The binder covers a largely helical surface of odorant binding protein C19 from the darkling beetles (Tenebrionidae), where aromatic and other hydrophobic side chains lie among polar and acidic ones.

Target sequence: MSKTVFIFVIFFYLDFYATGDESVYLSNHEACVKLSGVDETLLETIYEGDVFEDMKFKTYIHCFFKKSGFQDENGVMHFDAIKSSFHKDFSQTENIDKTITECEEKKLNGESALETAFLHFKCFMGEL

Starting sequence of the 72-residue minibinder: SIEEIEEKIKKLIENVKTMKDLVEILQLAKELKEKASEDDEEVKELIKEVKEFMKKNSPKYPFLAIYIKQIL

Structure prediction before any mutation:
């Protein structure tokens, strides 16, 4: 295999990954599904309708928030990191910025990091 | 124009590869909904197709689900 072909293959991978901040979120999703055992069909149902109480989902969303930098090791939510992530990926964020700020002002606090993550997810979805 | 937005949406749906592509479809659908008359049945049908398409893709991206809920 010539060096020219190898360079072109590397260039394609670099170009793909340079636009691939979304691939980190997909990797986090896959890891957190495996960790939690949550059924992806259940995720679809939760996202289409009302957010349901489910321990596997709470484990999933807590895992995803930690891996994405939205929640730290002490269970504390990092709202500026959440806003920054939305600003990086979306061009129209005024509604979501308002929602994140409103949820921050509610001072939501669960009995555990899992419950805290779930409460904030529920609030962001407009269920509080 | 409305027709240009509709064609863009249809083309993007066939070639989605990243979450950035999903976000672009959502933003175009919002723009289309805002510009089209409420009596435009072709636009209504396309918006319905976008919603169904997004439901299949949102489980992999929790913050995409949050964004959809708040914008569309």

The binder's helix 4 lies against target residues including Y47, F64, F86, F121 and M125. Its helix 2 reaches target E22 and the loop from F90 to Q92, while the loop before helix 4 meets target L26 and H29. Every structure here is a model, and every effect on binding is predicted from such models rather than measured. Each variant makes one substitution in the parent, the best design up to that point.

Is V23I, in binder helix 2, predicted to be affinity-enhancing, affinity-reducing or affinity-neutral?

Result: Affinity-neutral, by prediction. Valine rests against target F90, and isoleucine keeps that contact while also reaching target D89. Elsewhere, binder Y67 loses its contact with target F86 and its hydrogen bond to the backbone of target Q92. The extra methyl group seems to fit without net benefit, and the parent keeps valine.

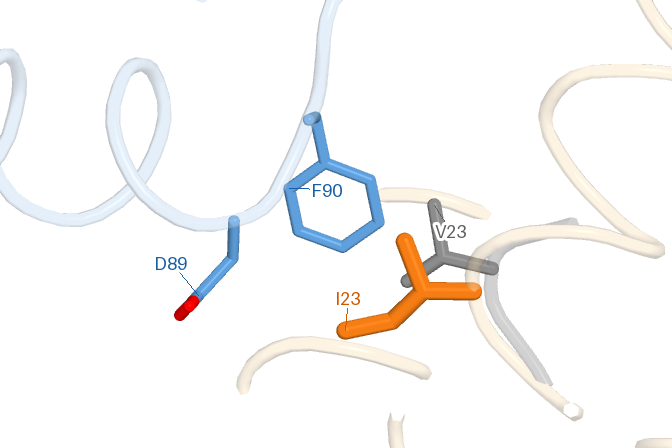
V23I beside target D89 and F90, with the old side chain in gray, the new one in orange and target residues in blue. In every panel, a dashed line is a polar contact in that particular model; the description keeps to bonds found in a majority of the models.

Does Q70L, in binder helix 4, compromise predicted binding?

Result: No, predicted binding is intact. Glutamine touches target I96 and T99 and hydrogen-bonds with target N95, T99 and the F124 backbone. Leucine gives up those bonds but keeps the contacts with I96 and T99. Hydrophobic contact may make up for the lost polar links, although bonds elsewhere also rearrange. Glutamine stays.

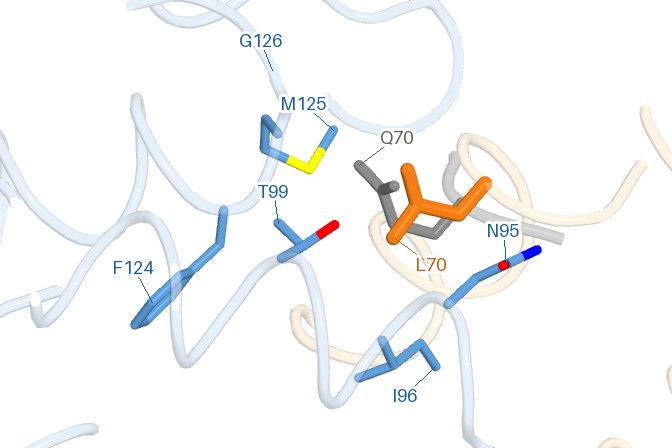
Q70L with target N95, I96, T99 and F124.

How does K30R, in binder helix 2, change affinity for the target?

Result: It probably leaves it unchanged, according to the model. Lysine hydrogen-bonds to target Q92, whereas arginine keeps the positive charge but only grazes target Q92 and N95. That bond appears to contribute little, and the substitution is not adopted.

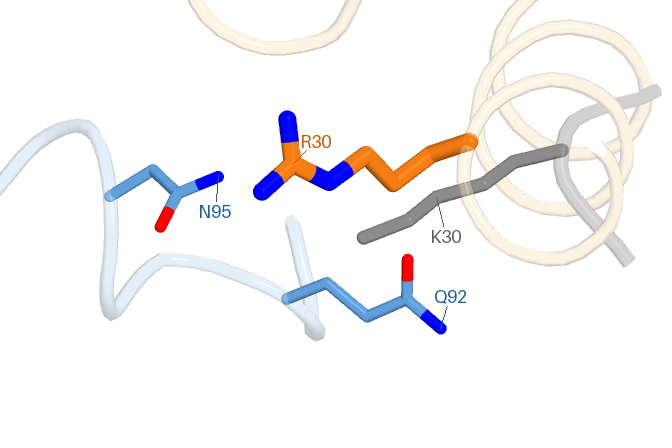
K30R near target Q92 and N95.

If P62G is introduced at the start of binder helix 4, is binding predicted to drop?

Result: Yes, it is predicted to drop. The proline ring nestles among target Y47, Y60, I61 and F64. With glycine, the model finds no reliable placement for the binder. Removing the ring plausibly costs both hydrophobic contact and backbone rigidity, so proline stays.

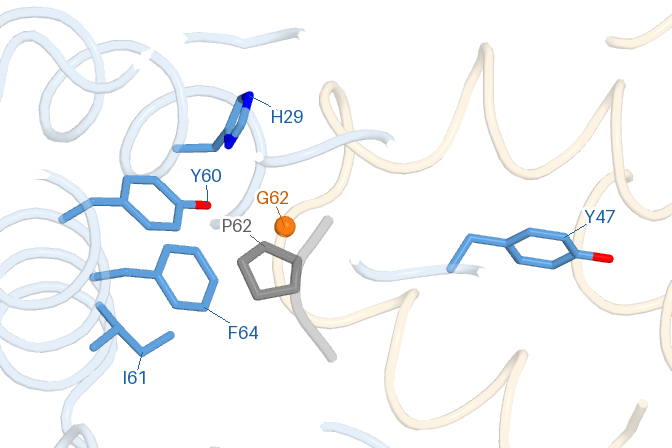
P62G among target Y47, Y60, I61 and F64.

Would M19G, in binder helix 2, be modelled as enhancing, reducing or neutral for affinity?

Result: Affinity-reducing in the model. Methionine lies against target E22, and the glycine variant has no dependable bound arrangement. Glycine offers no side chain to cover this part of the target and tends to loosen helices, either of which could account for the loss. The parent stands.

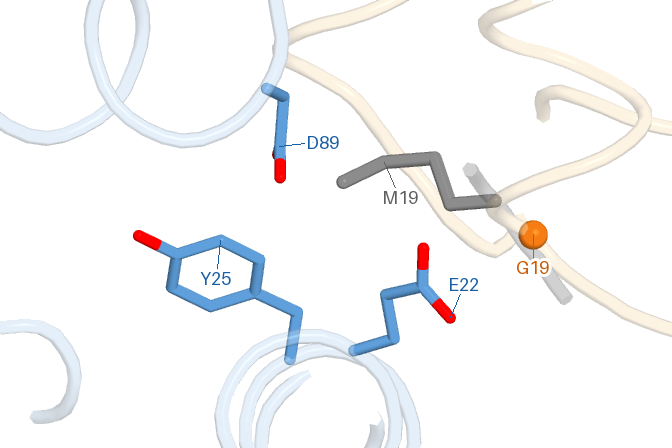
M19G near target E22, Y25 and D89.

Is predicted binding compromised by A65G, in binder helix 4?

Result: Yes, the prediction is that binding is compromised. Alanine's methyl group touches target Y47, and without it the modelled complex becomes uncertain. The methyl may fill a small space beside the aromatic ring, and alanine also favors a helix much more than glycine does. Alanine is retained.

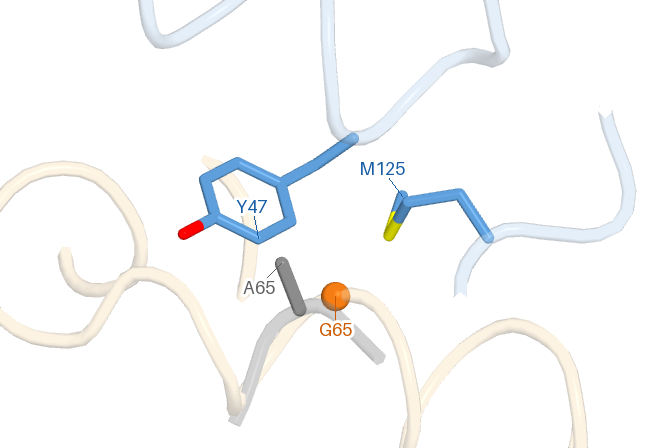
A65G beside target Y47 and M125.

What does K69Y, in binder helix 4, do to affinity?

Result: It probably lowers it, the model suggests. Lysine lays its chain along target M125 and forms a salt bridge with target E127. Tyrosine is uncharged, broader and less flexible, and the variant cannot be placed with confidence. The lost charge, the added bulk or both may be responsible. Lysine stays.

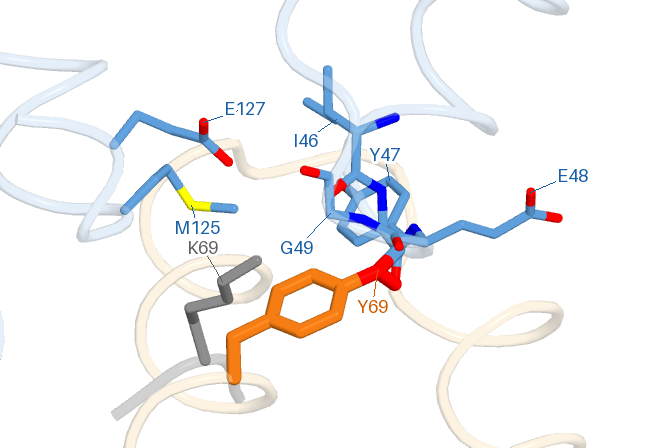
K69Y with target Y47, E48, M125 and E127.

Suppose I66K is made in binder helix 4. Is binding predicted to drop?

Result: Yes, it is predicted to drop sharply. Isoleucine sits in a hydrophobic cluster of target F86, F121, F124 and M125. The lysine variant yields no trustworthy model of the complex. A likely reason is that a charged group pays heavily for leaving water when nothing in the cluster can pair with it. Isoleucine is kept.

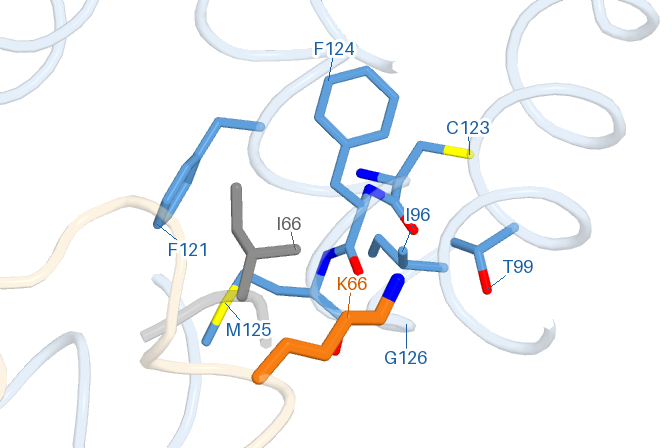
I66K, with the variant laid onto the earlier design's pose, near target F121, F124 and M125.

How is F53V, in binder helix 3, categorised in the prediction: affinity-enhancing, affinity-reducing or affinity-neutral?

Result: It is predicted to be affinity-enhancing. Neither phenylalanine nor valine makes a consistent contact with the target, so local contacts do not explain the gain. A hydrogen bond does appear between binder Y61 and target E22, and the smaller side chain may let the binder settle differently. This variant becomes the parent.

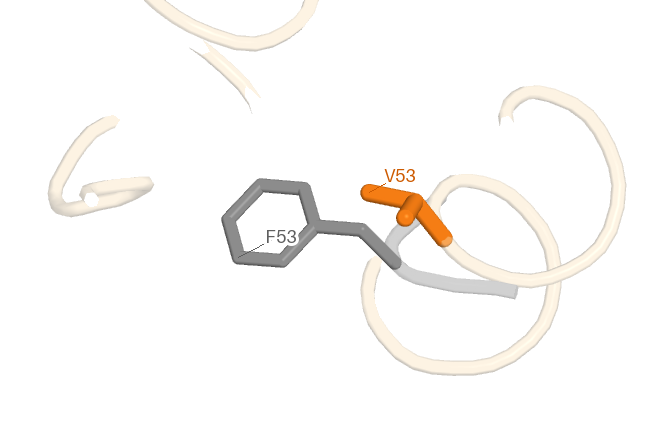
F53V, with no target residue close enough to be drawn.

Does Y67F, in binder helix 4, compromise binding in the model?

Result: Yes, modelled binding is compromised. Tyrosine contacts target F90 and Q92 and hydrogen-bonds to the Q92 backbone. Phenylalanine lacks only the hydroxyl, yet the binder's placement becomes doubtful. The hydroxyl seems useful at this polar edge, though V23I lost the same bond without a net penalty, so that bond may not be the whole explanation. Tyrosine stays.

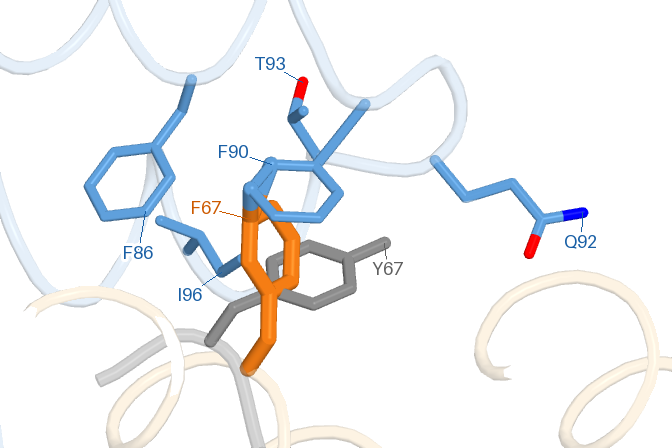
Y67F beside target F86, F90 and Q92.

How does F63H, in binder helix 4, change affinity?

Result: It probably raises it, going by the prediction. In the current parent, phenylalanine contacts target F70, I82, S85 and F86. Histidine keeps F70 and otherwise meets target Y25 and F64. Binder L26 and Q27 gain contact with target F90, while binder I66 loses target F121 and M125. A smaller, more polar ring may suit this aromatic site and let helix 2 sit closer. F63H is carried forward.

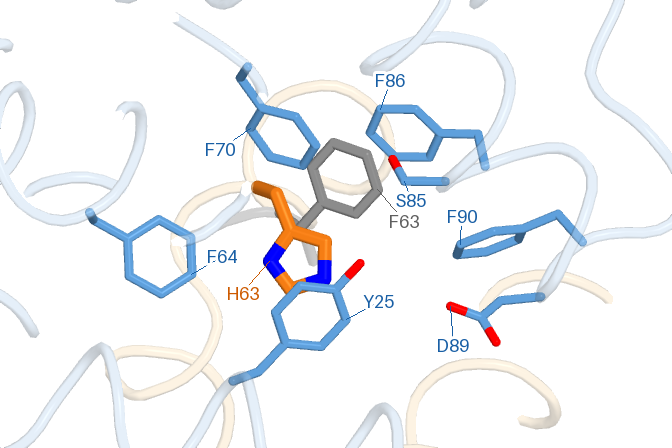
F63H among target Y25, F64, F70 and F86.

With M19Y introduced in binder helix 2, is binding predicted to drop?

Result: No, it is predicted to rise. Methionine contacts target E22 and Y25, with a backbone hydrogen bond to E22. Tyrosine touches both residues and extends to target D89, with which it forms a hydrogen bond. A broad ring tipped with a hydroxyl plausibly suits this mix of aromatic and acidic neighbors. Binder I66 also regains target F121, and M19Y joins the parent.

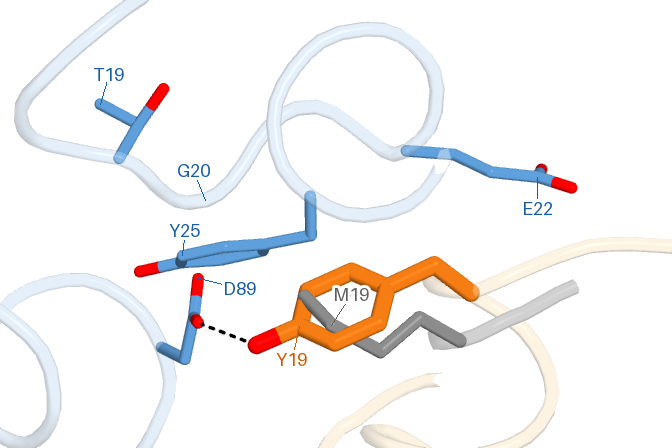
M19Y with target E22, Y25 and D89.

Is Y19K, at that same binder position, expected to enhance affinity, reduce it or be neutral?

Result: It is predicted to be strongly affinity-reducing. Lysine forms salt bridges with target D21 and D89 and still touches target E22, but loses the contact tyrosine makes with target Y25. Binder H63 also parts from target F86. Salt bridges exposed to water often add little, and here they appear to be a poor exchange for the ring. Tyrosine is retained.

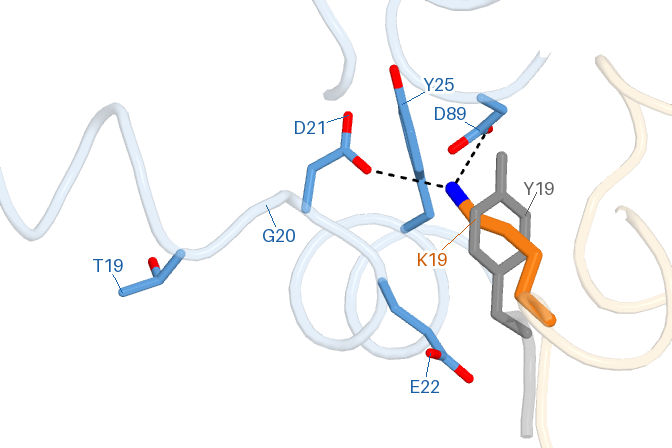
Y19K near target D21, E22, Y25 and D89.

Does predicted binding suffer from P62I, at the start of binder helix 4?

Result: Yes, predicted binding is compromised. Isoleucine keeps proline's contacts with target Y60 and F64 but trades target Y47 and I61 for I46 and F121. Binder K30 and Y67 also lose interactions with target Q92. Since glycine fares worse than proline too, the site seems to favor proline's compact shape and fixed backbone over hydrophobicity alone. The parent stands.

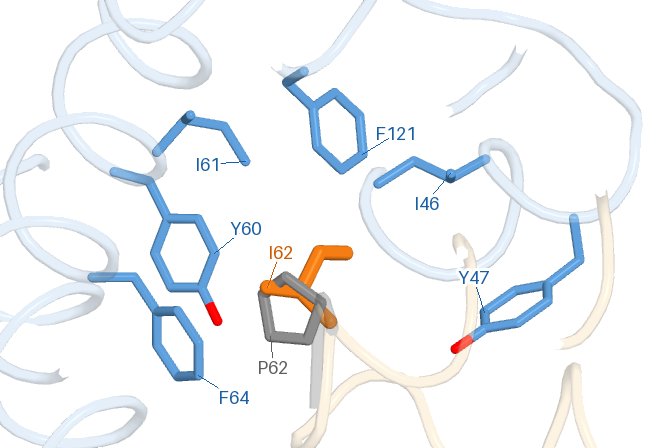
P62I among target I46, Y47, Y60, I61, F64 and F121.

What happens to affinity with P59S, in the binder loop before helix 4?

Result: It is probably unchanged in the model. Proline touches target E44 and Y47, while serine touches target L43 and E44. Binder P62 loses target Y47, but binder A65 gains target I46 and M125. These shifts may balance out, and this proline looks more replaceable than P62. With no gain, the substitution is set aside.

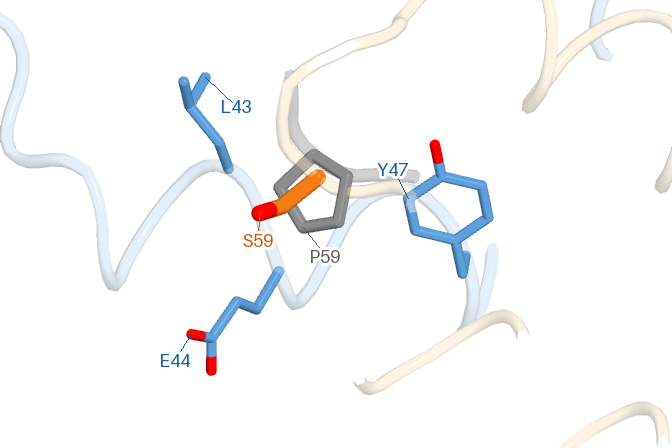
P59S beside target L43, E44 and Y47.

Assuming K60Q is made in the same binder loop, is binding predicted to drop?

Result: No, it is predicted to rise. Both lysine and glutamine lie against target L26 and H29, so the immediate contacts do not explain the difference. A neutral amide may be easier than a positive charge to hold beside leucine and histidine. Binder A65 gains target M125, while binder K30 and Y67 lose interactions with target Q92, and binder E52 comes near the like-charged target E48. This variant is the new parent.

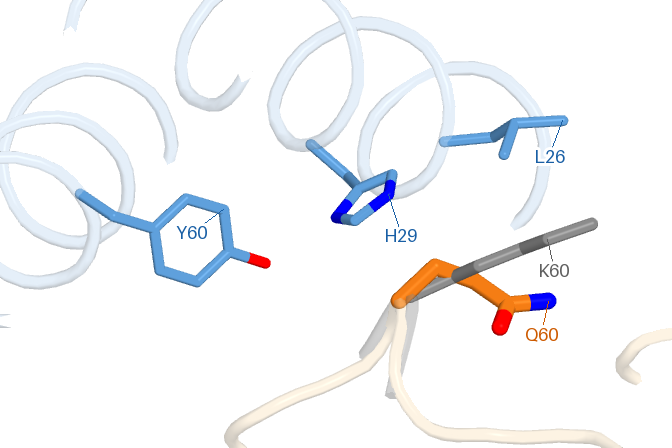
K60Q near target L26, H29 and Y60.

Does the model class Q60Y, in that binder loop, as affinity-enhancing, affinity-reducing or affinity-neutral?

Result: Affinity-reducing, and by a large predicted margin. Tyrosine touches target L26 and H29 just as glutamine does. However, the backbone of binder P59 exchanges its hydrogen bond to target Y47 for one to target H29, and binder A65 loses target M125. The bulky ring may push the loop out of position. Glutamine stays.

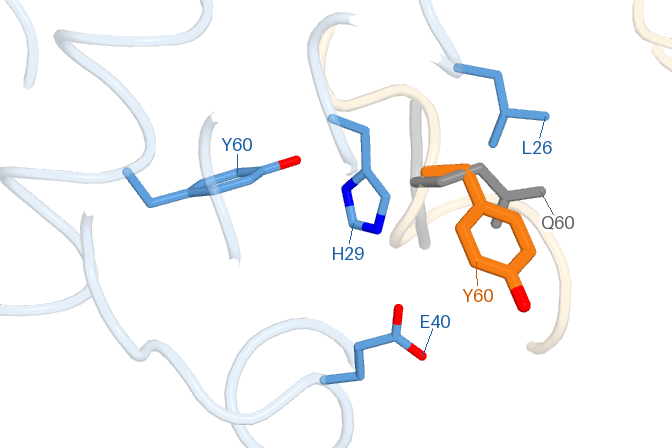
Q60Y with target L26, H29, E40 and Y60.

Is binding expected to be compromised by A65L, in binder helix 4?

Result: Yes, predicted binding is badly compromised. Alanine touches target Y47 and M125, but leucine keeps only M125. Binder I68 meets target Y47 instead, and binder P59 loses its backbone hydrogen bond to that residue. Taken with the glycine result, this suggests a space that suits a methyl group and little more. Alanine is kept.

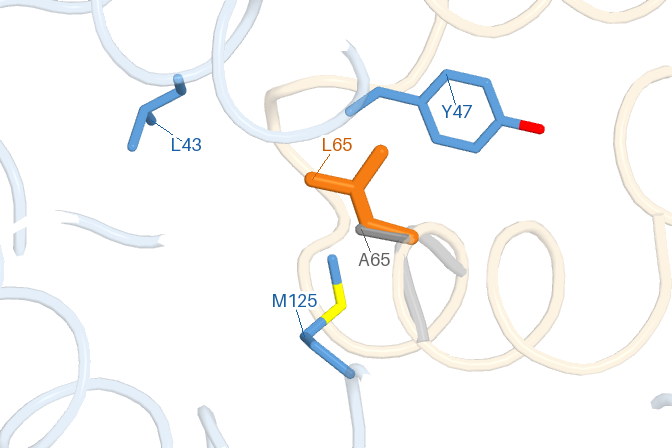
A65L beside target L43, Y47 and M125.

How does Q60H, in the binder loop before helix 4, alter affinity?

Result: It probably lowers it, by prediction. Histidine preserves the contacts with target L26 and H29, but hydrogen bonds are lost between binder P59 and target Y47 and between binder Q27 and target S91. Both rings tried here disturb the P59 bond, which suggests that a slim, flexible side chain fits better. The parent keeps glutamine.

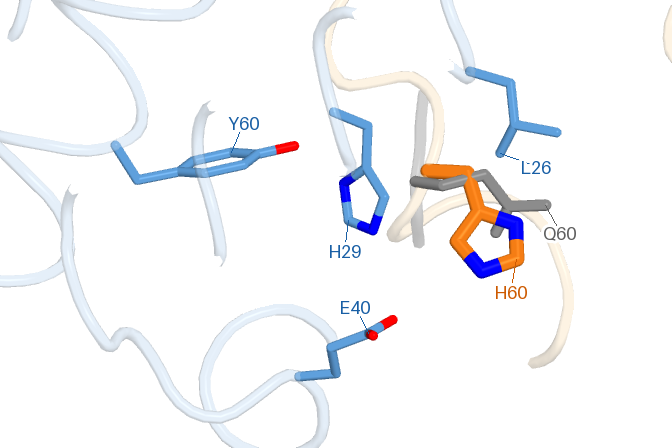
Q60H near target L26, H29, E40 and Y60.

The best design overall carries M19Y, F53V, K60Q and F63H. It is predicted to bind far better than the starting design, and its interface is modelled with confidence.

Final sequence: SIEEIEEKIKKLIENVKTYKDLVEILQLAKELKEKASEDDEEVKELIKEVKEVMKKNSPQYPHLAIYIKQIL

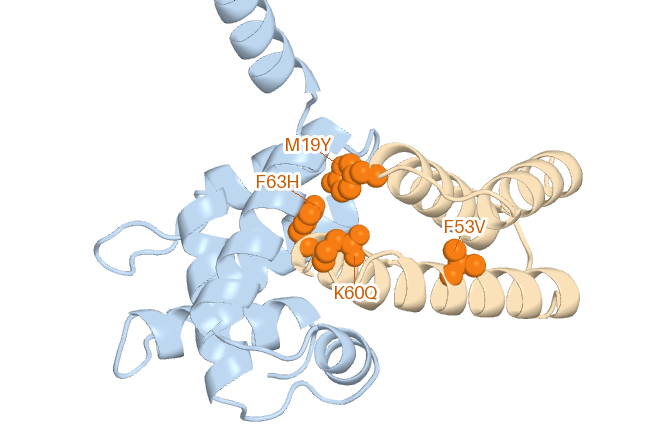
The whole final complex, with the target in pale blue, the binder in pale orange and the side chains that differ from the start as orange spheres.

What does this target want from a binder? The predictions favor a closely fitted helix 4 at the center of the interface. It needs a rigid proline at binder position 62 against target Y60, I61 and F64, a small alanine at 65 beside target Y47 and M125, and a hydrophobic residue such as isoleucine at 66 among target F86, F121, F124 and M125. Histidine is preferred to phenylalanine at binder 63, tyrosine to phenylalanine at 67, and lysine to tyrosine at 69, even though the final model lacks the salt bridge to target E127.

Around that center, the predictions favor tyrosine at binder 19, spanning target E22, Y25 and D89, and a neutral, flexible glutamine at binder 60 beside target L26 and H29. Away from the interface, valine is preferred to phenylalanine at binder 53. Binder positions 23, 30, 59 and 70 each tolerate the one alternative tried.

The changes to avoid, on these predictions, are glycine at binder 19, 62 or 65, isoleucine at 62, extra bulk at 65, rings at 60, and lysine at 19 or 66. Even beside acidic target residues, shape and fit appear to matter more than added salt bridges.